# Shaping a nanobody against a bacterial MarR-type protein

A tyrosine stood out from one helix of the target, a bacterial HTH MarR-type domain-containing protein, and the starting nanobody gathered several side chains around its ring. Every structure and binding change described here came from computer prediction, with nothing measured at the bench.

Target sequence: MSEPPPEPTSIGTWAKRYYYANRAAVEAVLRPHGLGSTQWAVLYELTTSGPTSQRDLGRVLHIERASLSGVVATLVRKGLVEQTPSETDQRQRLVMLTDAGRSVWKKLPDPFAEVRTVALEGVDAGEVATAIRVLERATAQVERHSFG

Starting nanobody: QVQLVESGGGPVEAGGSLRLSCAASGRTFSDYNVAWFRQAPGKEREFLSVLKVLILSISIADSVKGRFTMSRDPAKITVYLQMNGLKPEDTAVYYCAAVDPNSRGSLRDPDNYKDWGQGTQVTVSS

Residues are numbered sequentially along each chain, without an antibody numbering scheme. The tyrosine was the target's Tyr44, met by the nanobody's Asn33, Lys52, Leu54 and Ile55. Each round was compared with the reference, the best design up to that point, beginning with the starting nanobody.

## CDR3 and the surface around Thr48

In round 1, Ser106→Pro in the nanobody's CDR3 reduced predicted binding. Both side chains only grazed the target's Thr47 and Thr48, so contacts did not explain the drop. Proline restricts the backbone, which may have suited this loop poorly.

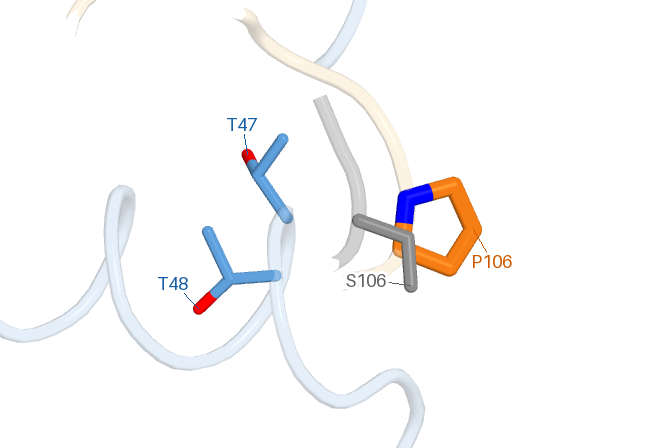
Ser106→Pro beside Thr47 and Thr48, with the old side chain in gray, the new one in orange and target residues in blue. Only one of the repeated predictions is pictured each time, with dashes for its possible hydrogen bonds; the text follows the consensus of the predictions, so the two can differ.

Round 2 combined Ser30→Lys, Arg104→Tyr and Leu107→Arg, and predicted affinity fell sharply. In the reference, Ser30 of CDR1 rested on the target's Ile132. Arg104 lay against the target's Trp105 and hydrogen-bonded to the backbone of Trp105 and Leu108, while Leu107 packed on Thr48 and shared a backbone hydrogen bond with it. The variant could not be placed reliably, and no single mutation could be blamed.

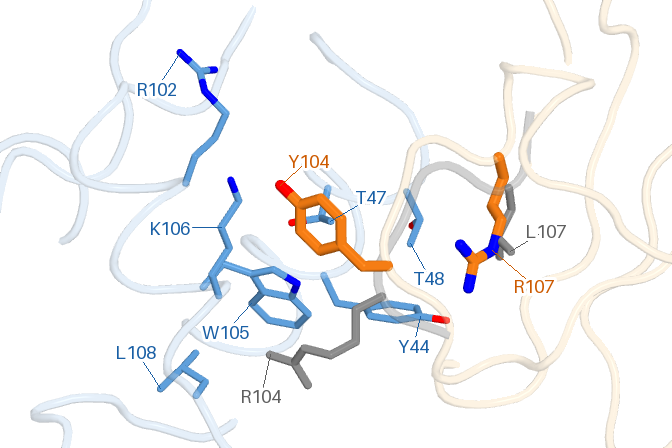
Arg104→Tyr and Leu107→Arg, with target residues including Thr48, Trp105 and Leu108.

Ser30→Gly, Ser59→Gly and Leu107→Tyr, tried together in round 3, were predicted to diminish binding greatly. Again the binding mode was uncertain. Glycine lacks the hydroxyl that let Ser59 in CDR2 hydrogen-bond to the target's Ser49, and tyrosine may have been too bulky beside Thr48.

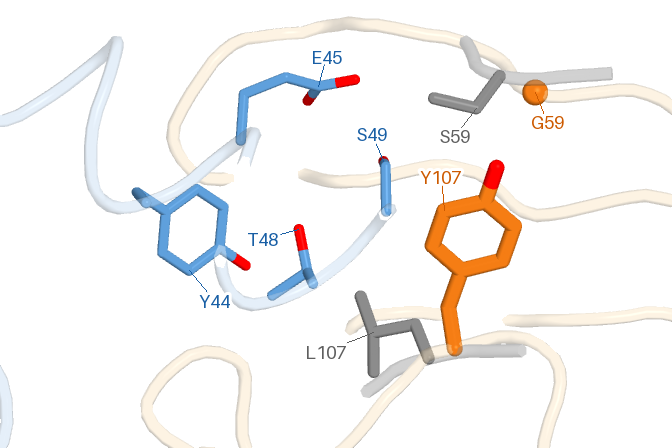
Leu107→Tyr and Ser59→Gly, shown with the target's Tyr44, Glu45, Thr48 and Ser49.

Round 4 brought Ser30→Gly, Arg104→Tyr and Leu107→Asn, and predicted affinity decreased. Asn107 kept both the backbone bond and the packing with Thr48. Tyr104 still lay on the target's Trp105, but now packed on Lys106 and bonded to its backbone in place of arginine's former bonds. Gly30 made no lasting contact. The nanobody's Asn102 gained a hydrogen bond to the target's Asp110, while Ser59 lost its bond to Ser49. Since this variant retained a defined pose, neither Gly30 nor Tyr104 necessarily prevented one.

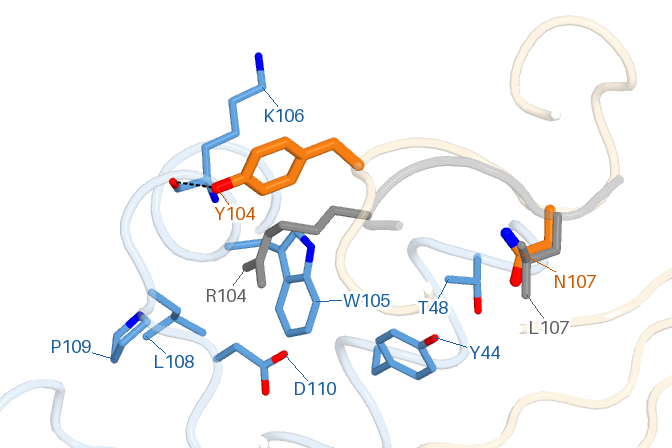
Arg104→Tyr and Leu107→Asn among target residues including Thr48, Trp105, Lys106 and Asp110.

With Ser106→Asn in round 5, predicted binding was essentially unchanged. The longer side chain brushed the target's Ser49 and Gly50 as well as Thr47 and Thr48, but formed nothing firm. The starting nanobody remained the reference.

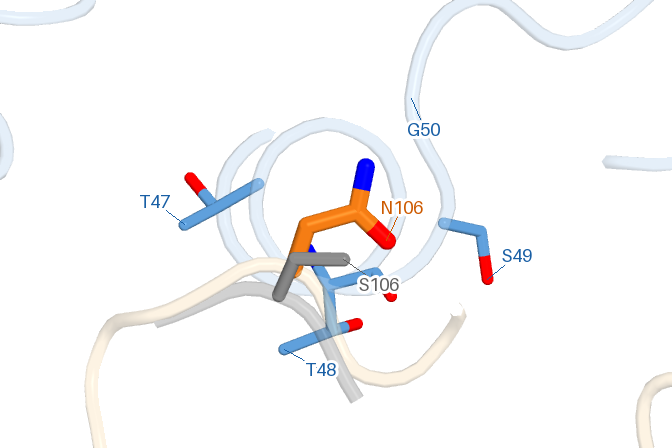
Ser106→Asn near the target's Thr47, Thr48, Ser49 and Gly50.

## CDR2 and the Tyr44 helix

Round 6 introduced Ser30→Asp, Lys52→Trp and Leu54→Phe, which greatly reduced predicted binding. Lys52 had packed on the target's Tyr44 and Thr48, formed a salt bridge with Glu45 and hydrogen-bonded to Thr48 and Ser49. Leu54 had leaned on Tyr44. Tryptophan cannot supply lysine's positive charge, a plausible reason why no dependable pose emerged, though the other mutations may have contributed.

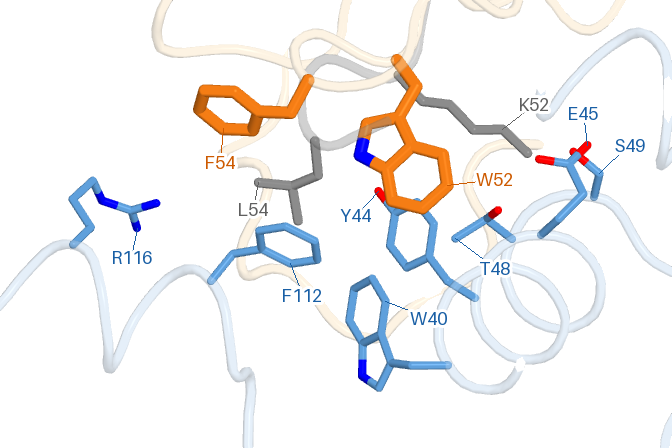
Lys52→Trp and Leu54→Phe, overlaid on the earlier design's pose, with target residues including Trp40, Tyr44 and Glu45.

Predicted affinity increased in round 7 with Leu54→Ile, Ser57→Thr and Gly105→Leu. Where leucine had met only Tyr44, Ile54 also reached the target's Trp40 and Phe112. Thr57, with its extra methyl group, added Leu61 to serine's contact with Val60. The nanobody's Leu105 in CDR3 only skimmed Thr47 and Thr48, as glycine had. Nearby, Ile55 picked up Phe112, while Asn33 lost its hydrogen bond to Tyr44.

Broader hydrophobic packing probably helped, although the mutations were never separated. All three were carried into the new reference.

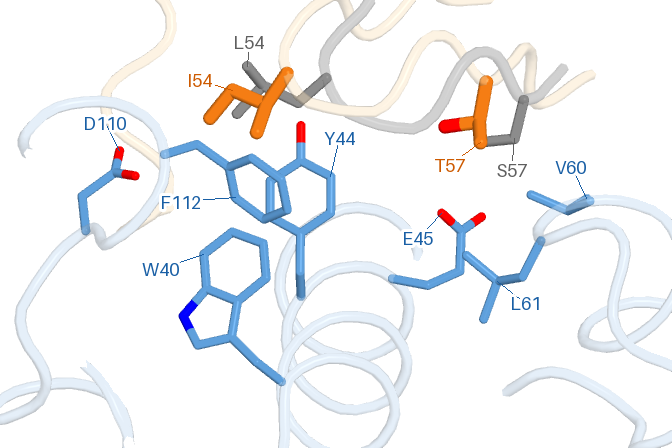
Leu54→Ile and Ser57→Thr with target residues including Trp40, Tyr44, Val60, Leu61 and Phe112.

## CDR3 beside Ser49

Round 8 tested Ser30→Asp, Leu107→Ile and Arg108→Gly, and predicted binding dropped steeply. Ser30 had only been grazing Ile132 in this reference, but Leu107 still held Thr48, and Arg108 packed on the target's Ser49 and hydrogen-bonded to its backbone. The variant's placement was too uncertain to read. Removing the arginine side chain and branching position 107 close to the backbone could each have unsettled the loop.

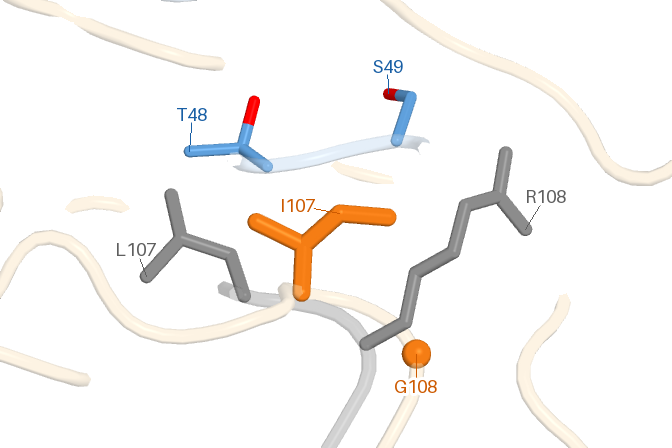
Leu107→Ile and Arg108→Gly next to the target's Thr48 and Ser49.

Arg108→Tyr alone, in round 9, also caused a large decrease in predicted affinity. Tyrosine reproduced both the packing on Ser49 and the bond to its backbone, so the contacts left the loss unexplained. Arginine's charge or flexibility may have mattered, which would fit the glycine variant too.

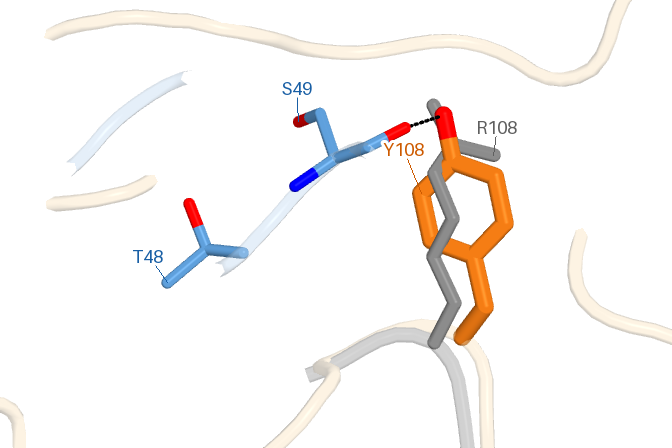
Arg108→Tyr beside the target's Thr48 and Ser49.

## CDR2 from Trp40 to Val60

In round 10, Ile55→Phe was predicted to boost binding. Isoleucine had packed on the target's Tyr44 and Phe112, and phenylalanine kept both while extending to Trp40 and Ala41. A broad, nonpolar ring likely covered this aromatic patch more fully. The nanobody's Arg104 also regained packing on the target's Trp105. Phe55 joined the reference.

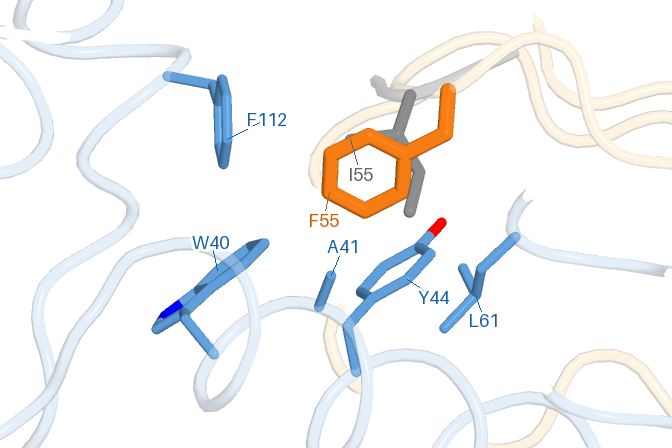
Ile55→Phe with the target's Trp40, Ala41, Tyr44, Leu61 and Phe112.

Thr57→Phe followed in round 11 and lowered predicted affinity. Threonine had rested on the target's Val60, and the ring touched both Val60 and Arg59. The added contact brought no benefit, perhaps because this spot suited a compact side chain.

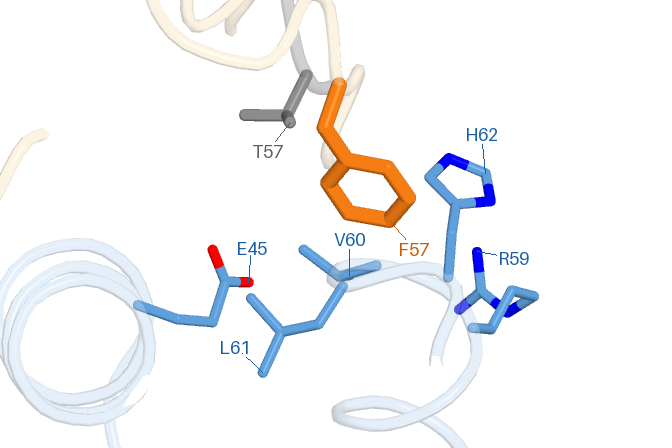
Thr57→Phe with target residues including Arg59, Val60 and Leu61.

Predicted binding was reduced by Ile58→Asp in round 12. Isoleucine had made only glancing contact with the target's Val60, and aspartate also came close to Glu45, bringing two negative charges together. Elsewhere, Ile54 lost its packing on Phe112, Ser59 lost a hydrogen bond to Glu45, and the framework's Arg72 lost its salt bridge to the target's Glu136. Repulsion or a shift in CDR2 may have disturbed the wider fit.

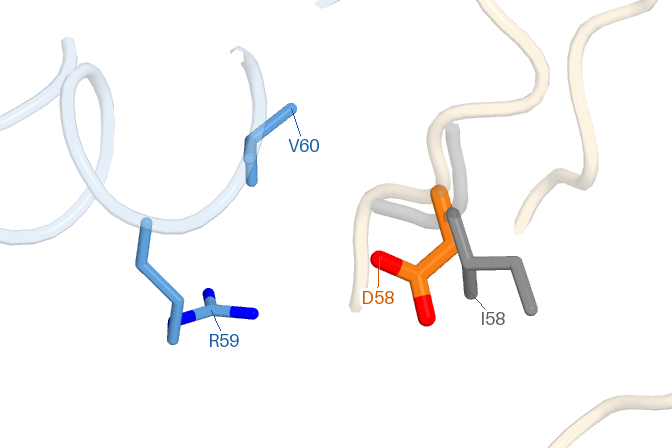
Ile58→Asp near the target's Arg59 and Val60.

## Around Arg116, Thr48 and Trp105

Round 13 made the CDR3 mutation Pro101→Met, which improved predicted binding. Proline had scarcely reached Tyr44, whereas methionine packed on the target's Arg116. A long, flexible, nonpolar side chain can lie along arginine's hydrocarbon stem, and removing proline may also have relaxed the loop. This variant became the reference.

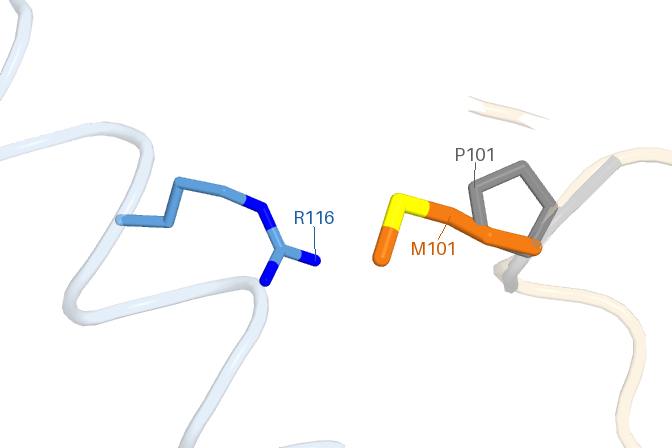
Pro101→Met beside the target's Arg116.

Ser106→Asn returned in round 14, and predicted affinity again held about level. Like serine, asparagine stayed at the fringe of Thr47 and Thr48. The nanobody's Arg104 gained packing on the target's Asp110 and Arg108 recovered its bond to the Ser49 backbone, without a clear benefit. Ser106 was retained.

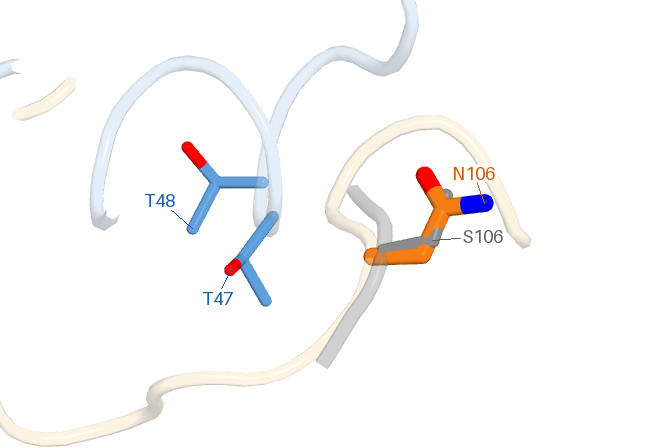
Ser106→Asn with the target's Thr47 and Thr48.

Round 15 combined Lys52→His, Ser59→Gln and Arg104→Trp, and predicted binding was greatly diminished. Lys52 and Ser59 had both bonded to the target's Glu45 and Ser49, while Arg104 had held the backbone of Trp105 and Leu108. Histidine is shorter than lysine and mostly uncharged, glutamine needs more room than serine, and tryptophan has fewer hydrogen-bond donors than arginine. No trustworthy pose was found, so their separate effects remained unknown.

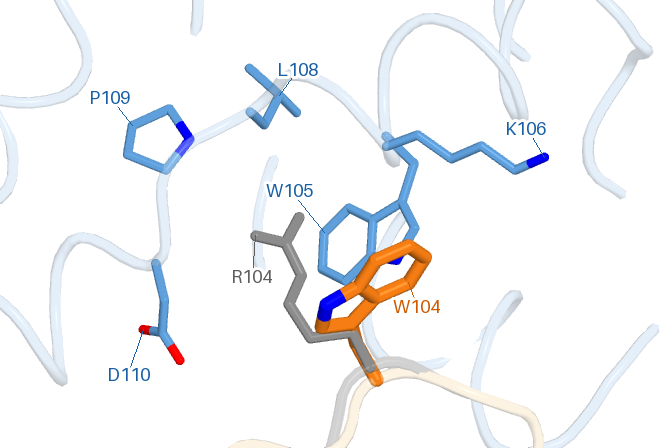
Arg104→Trp, overlaid on the earlier design's pose, with target residues including Trp105, Leu108 and Asp110.

## The interface as a whole

The best design came from round 13 and carried Leu54→Ile, Ile55→Phe, Ser57→Thr, Pro101→Met and Gly105→Leu. Its interface was modelled with confidence, and its predicted binding was far better than that of the starting nanobody.

Final nanobody: QVQLVESGGGPVEAGGSLRLSCAASGRTFSDYNVAWFRQAPGKEREFLSVLKVIFLTISIADSVKGRFTMSRDPAKITVYLQMNGLKPEDTAVYYCAAVDMNSRLSLRDPDNYKDWGQGTQVTVSS

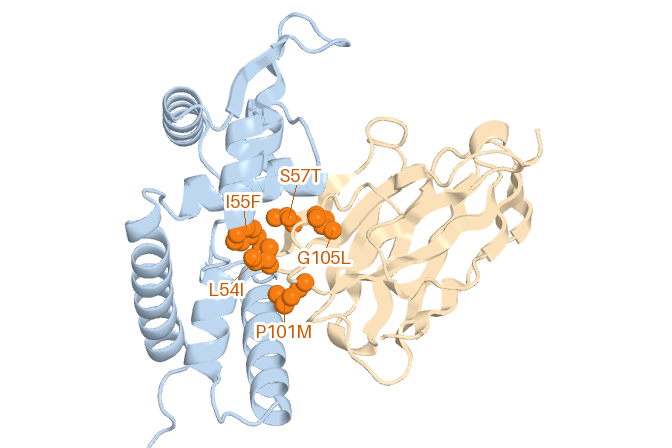
The whole final complex, with the target in pale blue, the nanobody in pale orange and side chains that differ from the start as orange spheres.

The predictions favored hydrophobic cover for the target's Trp40, Tyr44 and Phe112, supplied by the nanobody's Ile54 and especially Phe55. They also favored a compact residue at 57 against Val60 and methionine at 101 against Arg116, to which the neighboring Asn102 hydrogen-bonded.

Around that patch, the preferred designs kept Lys52 and Ser59 for the polar surface at Glu45 and Ser49, Leu107 on Thr48, Arg108 on Ser49, and Arg104 against the target's Trp105 and Leu108. Of these, only Arg108 was tested alone. The framework added salt bridges from Lys65 to Asp56 and from Arg72 to Glu136, neither probed by mutation.

Serine and asparagine served about equally at nanobody position 106. The predictions argued against proline there, phenylalanine at 57, aspartate at 58 and tyrosine at 108, and against replacing several of the polar anchors at once.